Designing a nanobody against methylated-DNA--[protein]-cysteine S-methyltransferase

The target, a DNA repair methyltransferase, has this sequence: MALTEFQQLVYEKTQEIPRGMVSTYKEIAAAIGRPKAVRAVGSALNKNPTPIAVPCHRVVRSDLSLGGFSKGVEMKKRLLESEGVIIVGNRVKARVYRF

The starting binder, a 126-residue nanobody, has this one: QVQLQESGGGLVQAGGSLRLSCAASERNIYLPTSGWFRQGPGKEREFAAAISGVRGTTYYADSVKGRFTISRDNDKNTVYLQMNSLKPDDTAVYYCAAQIFYSRDGYRDEELYDYWGQGTQVTVSS

Numbering runs sequentially along each chain and follows no antibody scheme. Every structure and outcome here is computed, and none has been tested experimentally.

The site covers the target's first helix, its N-terminus and a loop around A53. In the starting model, the binder's CDR1 lays R27 and N28 against target M1, and Y30 against target L3, Q8, Y11 and V54. The binder's own V54, in CDR2, rests on target Q8, L9 and E12. From CDR3, I100, F101 and Y102 gather around target Q15, with I100 also reaching A53 and Y102 reaching E12. Each round makes changes to the binder in the incumbent, the best design so far.

Round 1. The predicted effect of R108->P + L112->K is better engagement than the starting design achieves. Neither CDR3 position holds a steady contact with the target, before or after. Elsewhere, binder I29 and I100 settle against target T50, while Y30 loses its hydrogen bond to the backbone of target E12, and Y102 loses its packing on E12 and its backbone hydrogen bond to Q15. Proline restricts the backbone and may reshape CDR3, but the two changes cannot be separated. Both are carried forward.

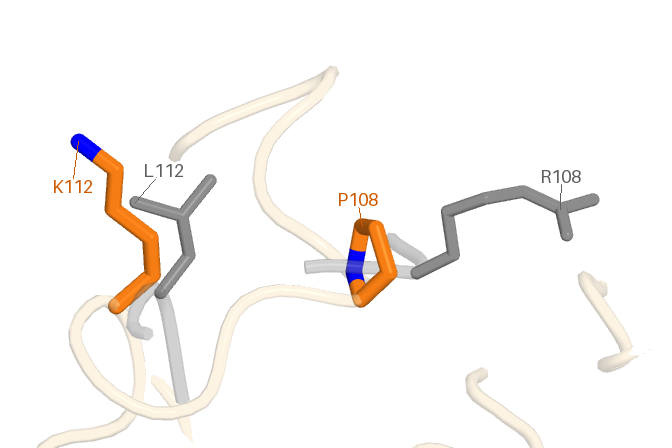
R108->P + L112->K, with old side chains gray and new ones orange; target residues, blue in the close-ups, are too distant to be drawn here. Throughout, dashed lines are the polar contacts of just the one model drawn; only those that persist from model to model count as bonds in the text.

Round 2. The binder bearing P32->E + Y102->F is predicted to engage far less tightly than the incumbent, and the model cannot place it reliably. P32, in CDR1, only grazes target Q15, and Y102 lies against the same residue. Glutamate gives up proline's rigidity and brings negative charge toward a helix carrying E12 and E16, whereas phenylalanine removes just a hydroxyl. I suspect the glutamate, though neither is tested alone. Both are dropped.

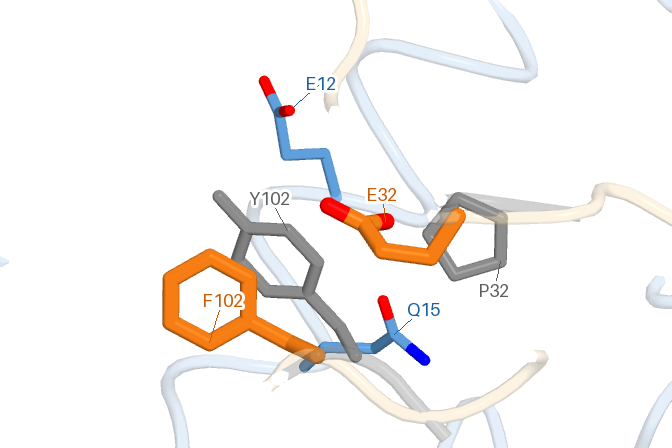
P32->E + Y102->F overlaid on the earlier pose, with target E12 and Q15.

Round 3. Following S52->K, the binder is expected to bind more tightly. This CDR2 position has no stable target contact as serine or lysine. The difference appears at binder Y30, which gains a hydrogen bond to target E12 and leaves target V54. Added positive charge might suit the acidic helix from a distance, but no direct contact explains the gain. K52 joins the incumbent.

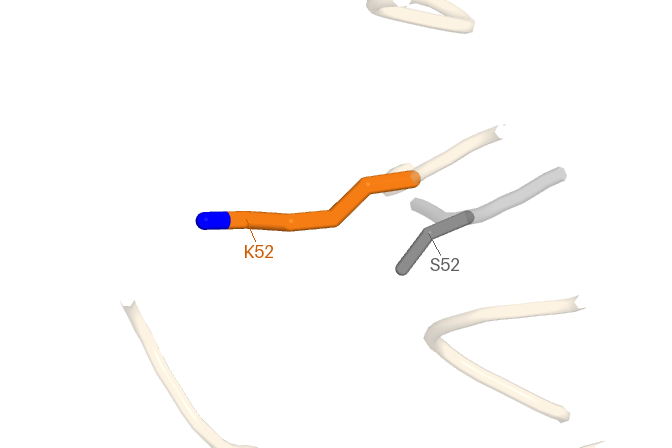
S52->K, with no target residue near enough to be drawn.

Round 4. If the binder takes on Y102->A, its predicted engagement is enhanced. The tyrosine lies against target Q15 and E16, while alanine touches only Q15. Since trimming the side chain helps, I infer that the aromatic ring is a poor match for this polar stretch of helix. A102 is kept.

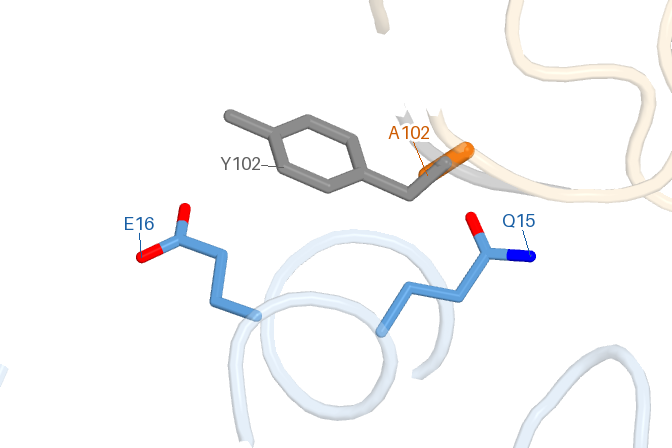
Y102->A beside target Q15 and E16.

Round 5. With Y30->H + P32->H + R55->M + A102->L, the binder is computed to be far inferior to the incumbent, with no dependable docking. Y30 has the most to lose, since it spans target Q8, Y11, E12 and Q15 and hydrogen-bonds to E12. Histidine is shorter and may not manage both jobs. The set also removes the CDR1 proline, takes a positive charge from a CDR2 position with no steady contact, and puts leucine beside target Q15. The cause is unresolved, and the incumbent stands.

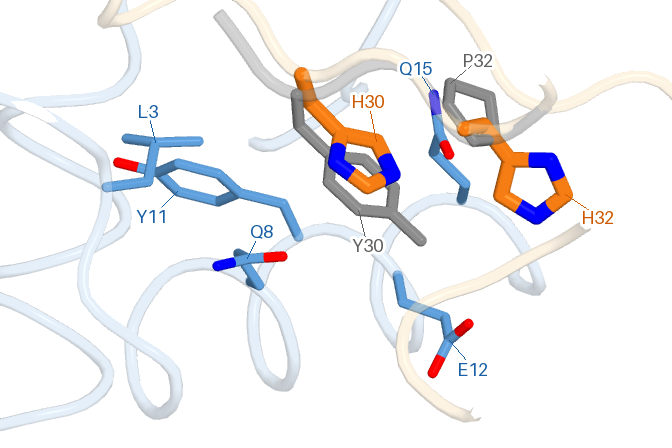
Y30->H + P32->H overlaid on the earlier pose, with target L3, Q8, Y11, E12 and Q15.

Round 6. The modelled effect of Y30->D + G53->S + I100->F + F101->D is sharply reduced engagement, without a credible pose. Aspartate replaces the ring next to target E12, where like charges would repel, and also the ring that covers target I52 and A53. Binder G53, which skims E12, acquires a side chain. I100, which touches target T50 and A53 and hydrogen-bonds to Q15 through its backbone, grows bulkier. Any of these could matter, and none is kept.

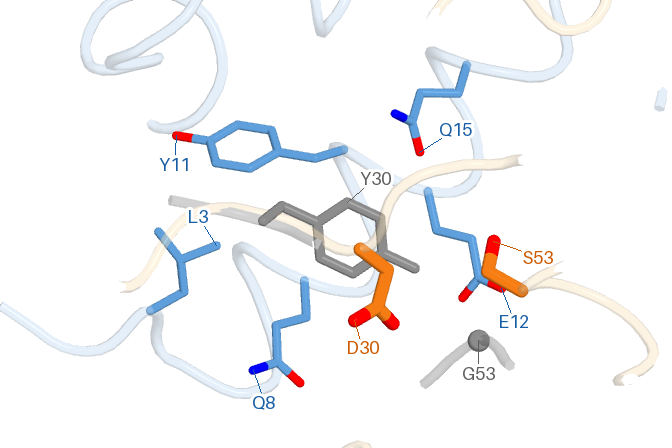
Y30->D + G53->S with target L3, Q8, Y11, E12 and Q15.

Round 7. The binder bearing I29->W + S34->M + A102->R + D114->N is predicted to engage more tightly than the incumbent. Where I29 touches only target T50, tryptophan covers P49 as well, and a broad aromatic face is a natural partner for proline. R102 extends past target Q15 to E16, bringing positive charge to a carboxylate. Positions 34 and 114 remain without steady contacts, though N114 removes a negative charge. Binder N28 also gains target P49 and framework D75 gains A2, while F101 lets go of I52. W29 and R102 are the plausible contributors, but this round isolates neither. All four changes are carried forward.

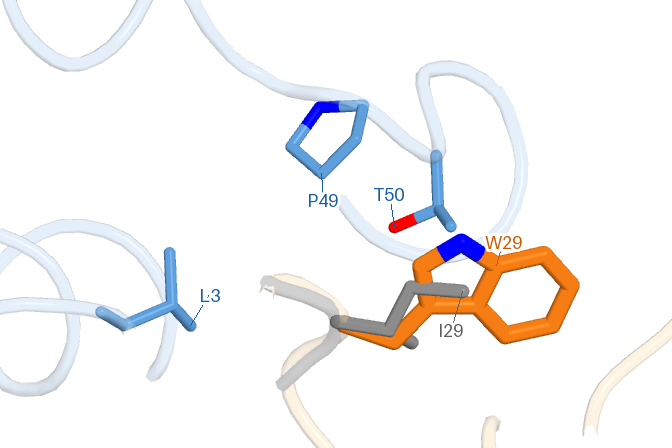
I29->W with target L3, P49 and T50.

Round 8. Following P32->W + F101->Y, the binder is expected to bind much less tightly, and its placement becomes uncertain. Tryptophan puts a large ring where proline just brushes target Q15, and tyrosine adds a hydroxyl to a ring resting on nonpolar target A53. Crowding, a loosened CDR1 or an unsatisfied hydroxyl could each be responsible. The pair is discarded.

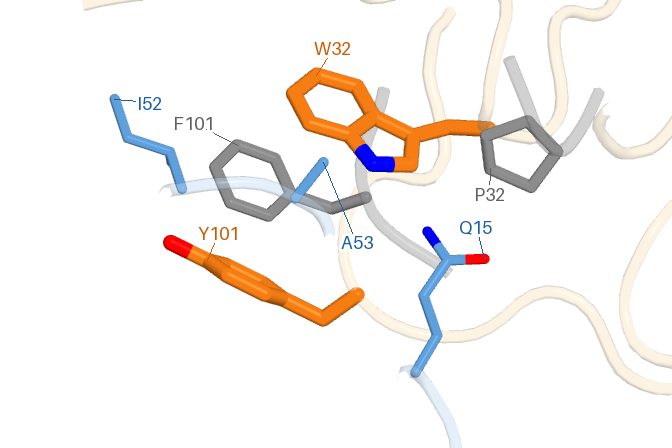
P32->W + F101->Y with target Q15, I52 and A53.

Round 9. If the binder takes on R102->Y, its predicted engagement is impaired. Restoring the original tyrosine keeps the contact with target Q15 but loses E16. Tyrosine does touch E16 going into round 4, yet alanine outperforms it there, so merely reaching E16 seems insufficient. Arginine's charge is the likelier advantage, and R102 stays.

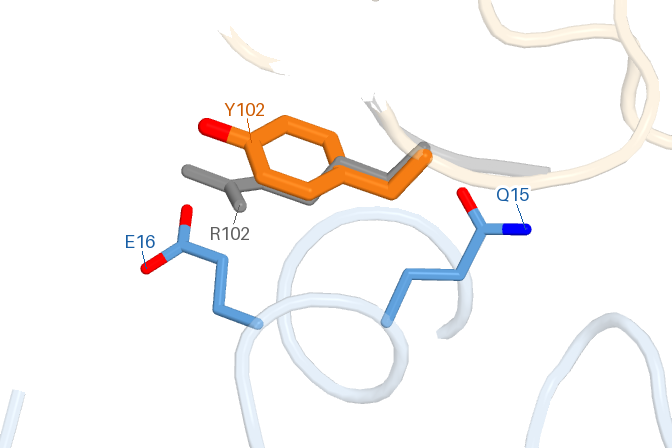
R102->Y beside target Q15 and E16.

Round 10. In terms of predicted binding, R102->S makes the binder inferior to the incumbent. Serine also keeps target Q15 and loses E16. Small size and polarity apparently cannot replace a long cationic side chain here. With both a large and a small neutral residue falling short, the case for a charge interaction strengthens. R102 is retained.

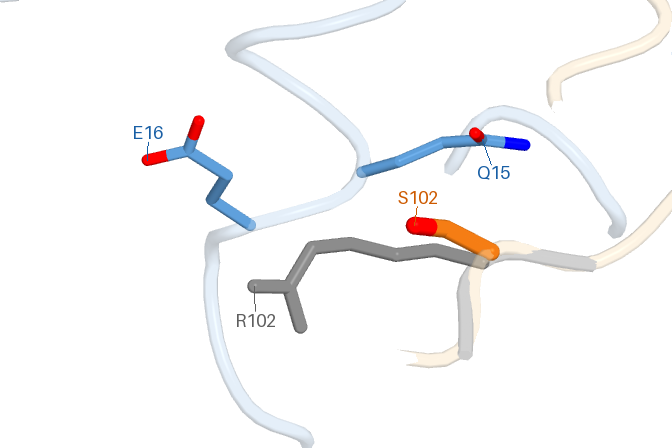
R102->S beside target Q15 and E16.

Round 11. The computed effect of R27->K + Y30->H is a steep fall in engagement, with no well-defined complex. In the incumbent, R27 rests on target A2 and forms a backbone-to-backbone hydrogen bond with L3. Lysine keeps the charge and could in principle keep that bond. Suspicion therefore falls on the loss of Y30's reach along the helix, although the pair does not prove it. Neither change is adopted.

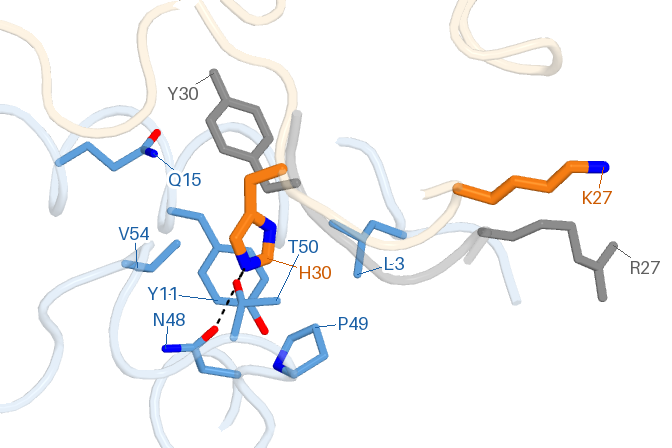
R27->K + Y30->H with target residues including L3, Y11, Q15, P49 and T50.

Round 12. The binder bearing N28->L + Y30->H + G53->E + R102->L is predicted to engage far less tightly, and it finds no convincing position. Besides shortening Y30 and making the residue against target P49 nonpolar, the set puts an acid beside target E12 and removes the cation beside E16. Both charge changes look unsuited to this helix, but their shares are unknown. The incumbent is unchanged.

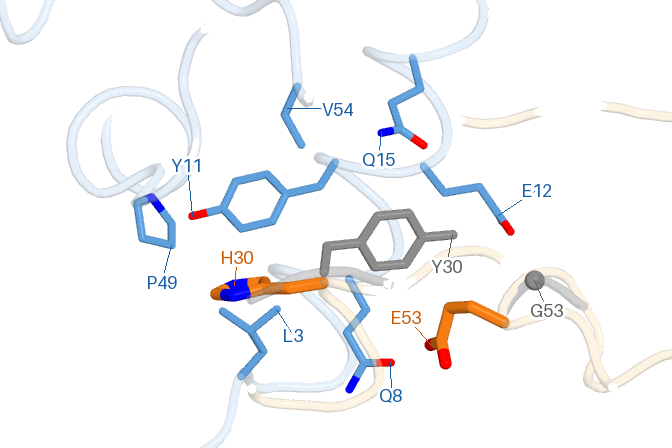
Y30->H + G53->E overlaid on the earlier pose, with target residues including Q8, Y11, E12 and Q15.

Round 13. Following N28->L + Y30->E + P32->V + R102->G, the binder is expected to bind far more weakly, with no trustworthy pose. CDR1 loses the amide at target P49, the ring on the helix and its proline all at once. Glutamate at 30 would face target E12, and glycine at 102 has nothing to offer Q15 or E16. No single cause can be picked out, and the set is dropped.

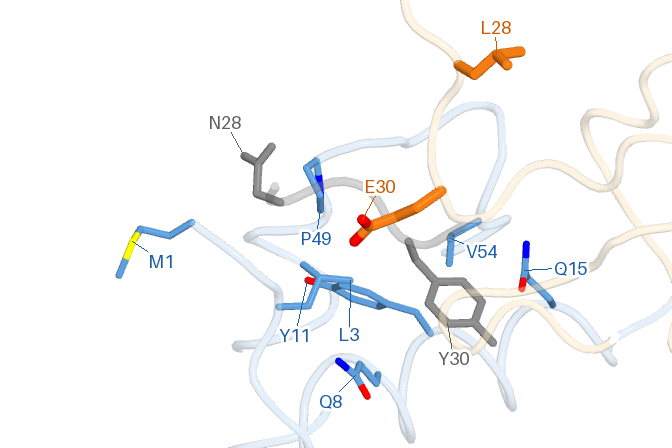
N28->L + Y30->E with target residues including L3, Q8, Y11, Q15 and P49.

Round 14. If the binder takes on Y30->K, its predicted engagement is severely impaired, and the model no longer settles on a pose. This isolates position 30. Lysine could in principle pair with target E12, but a flexible chain lacks the flat surface that tyrosine spreads across Q8, Y11, E12 and Q15. I infer that a complementary charge cannot replace that fit. Y30 stays.

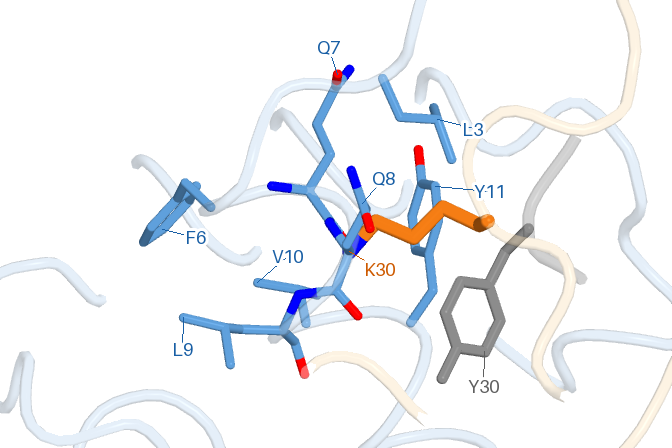
Y30->K overlaid on the earlier pose, with target L3 and F6 through Y11.

Round 15. In terms of modelled binding, V54->Q makes the binder far inferior, and its docking is unreliable. The binder's valine sits against target Q8, L9 and E12, with its backbone hydrogen-bonded to E12. Glutamine is longer and polar, so it probably fits poorly against L9 and may displace that backbone. As this is the only change, the loss can be assigned to it. The valine remains.

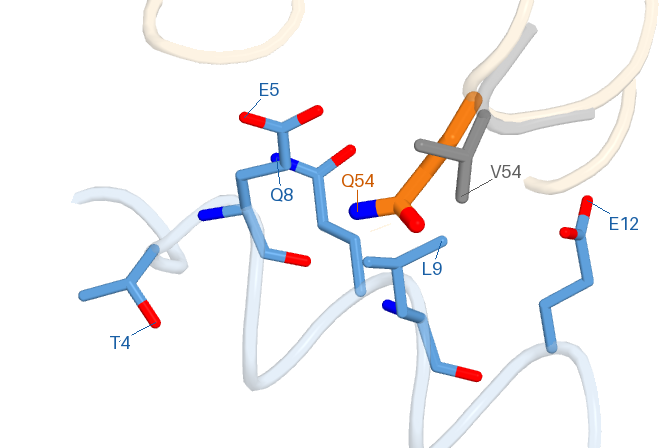
Binder V54->Q overlaid on the earlier pose, with target T4, E5, Q8, L9 and E12.

Round 16. The predicted effect of R27->S + Y30->D + G53->L + R102->Y is greatly reduced engagement, with no clear binding orientation. Tyrosine at 102 is already unfavorable alone, and aspartate again removes the Y30 ring. Serine offers less surface to target A2, while leucine at 53 may crowd target E12. The losses could well compound, and nothing is carried forward.

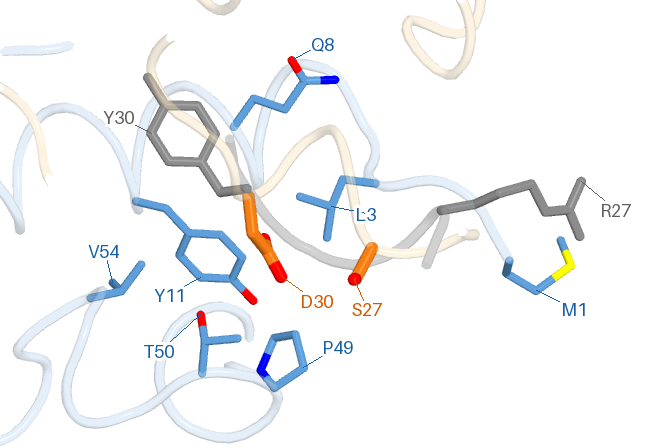
R27->S + Y30->D overlaid on the earlier pose, with target residues including M1, L3, Q8 and Y11.

Round 17. The binder bearing R27->L + N28->S + Y30->N + I100->L is computed to engage much less tightly and cannot be placed with confidence. Asparagine at 30 is neutral and can hydrogen-bond, but is probably too small to span the helix. The other changes alter the side chains on target A2 and P49 and shift the branching of the one on T50 and A53. Their separate costs are hidden, and the incumbent holds.

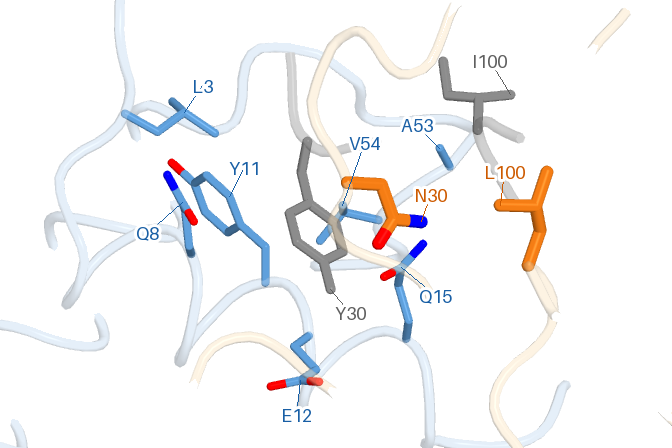
Y30->N + I100->L with target residues including Q8, Y11, E12, Q15 and A53.

Round 18. Following N28->I + G53->Y, the binder is expected to bind far less tightly, again without a reliable pose, even though Y30 is intact. Isoleucine against target P49 could distort the CDR1 backbone, and tyrosine may find no room where glycine passes close to target E12. Either explanation is plausible. Both changes are discarded.

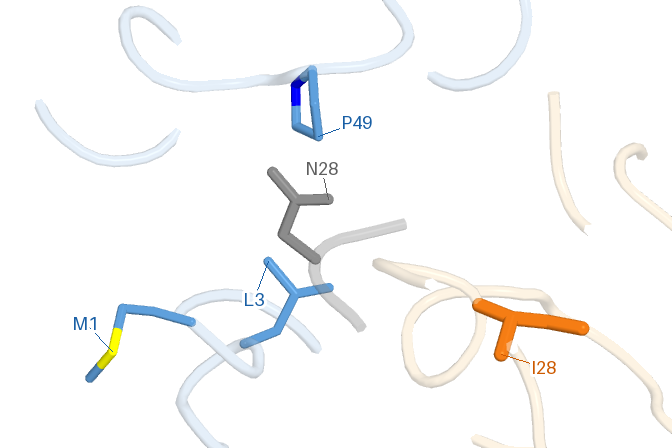
N28->I overlaid on the earlier pose, with target M1, L3 and P49.

Round 19. If the binder takes on G53->N + V54->I + F101->S + R102->I, its predicted engagement is heavily impaired, and no firm pose emerges. CDR2 gains bulk against target Q8, L9 and E12, while CDR3 loses both its ring on A53 and its charge by E16. With so much altered, the mild valine-to-isoleucine swap cannot be judged. The incumbent is retained.

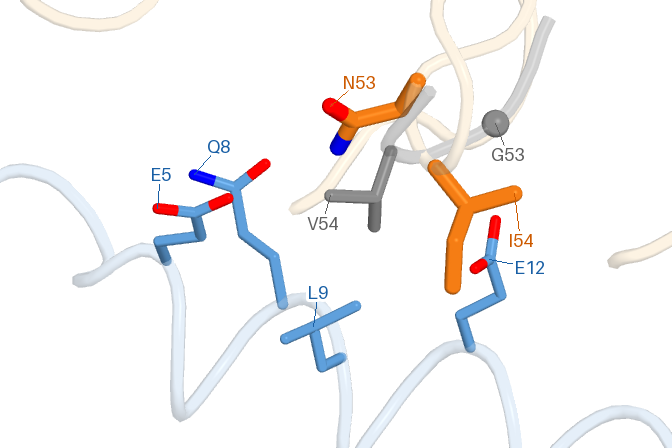
Binder G53->N + V54->I overlaid on the earlier pose, with target E5, Q8, L9 and E12.

The best design is the one from round 7, which has a confidently modelled interface and is predicted to bind far better than the start. Relative to the start, it carries I29->W + S34->M + S52->K + Y102->R + R108->P + L112->K + D114->N.

Its sequence is: QVQLQESGGGLVQAGGSLRLSCAASERNWYLPTMGWFRQGPGKEREFAAAIKGVRGTTYYADSVKGRFTISRDNDKNTVYLQMNSLKPDDTAVYYCAAQIFRSRDGYPDEEKYNYWGQGTQVTVSS

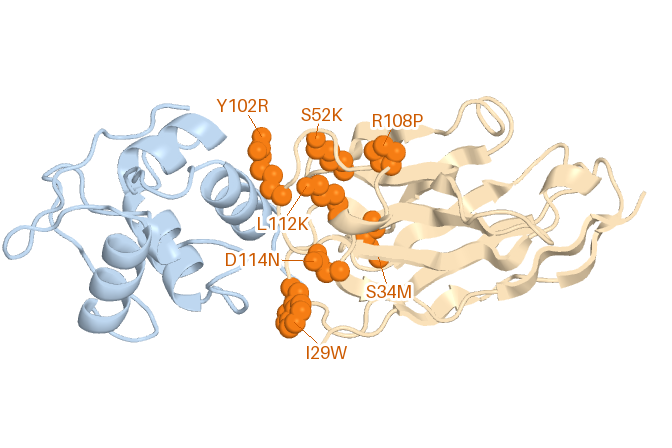
The whole final complex, with the target pale blue, the binder pale orange and the side chains that differ from the start as orange spheres.

The predictions favor a binder that holds the target's first helix with tyrosine at 30, lying across Q8, Y11, E12 and Q15 and hydrogen-bonded to E12, and a compact nonpolar valine at 54, against Q8, L9 and E12. At 102 they prefer arginine, reaching target Q15 and E16, to tyrosine or serine. Single changes support all three positions.

With less direct evidence, they favor hydrophobic cover for the neighboring target loop: binder W29 on P49 and T50, I100 on T50 and A53, and F101 on A53. Backbone hydrogen bonds from binder R27, V54 and I100 to target L3, E12 and Q15, respectively, complete the modelled hold. Lysine at 52 helps without a steady contact, as does the pair P108 and K112.

The predictions argue against replacing Y30 or putting a longer, polar side chain at binder position 54. Acids near target E12 and E16, any side chain at binder position 53, and loss of binder P32 or N28 also look best avoided, though each appears only alongside other changes.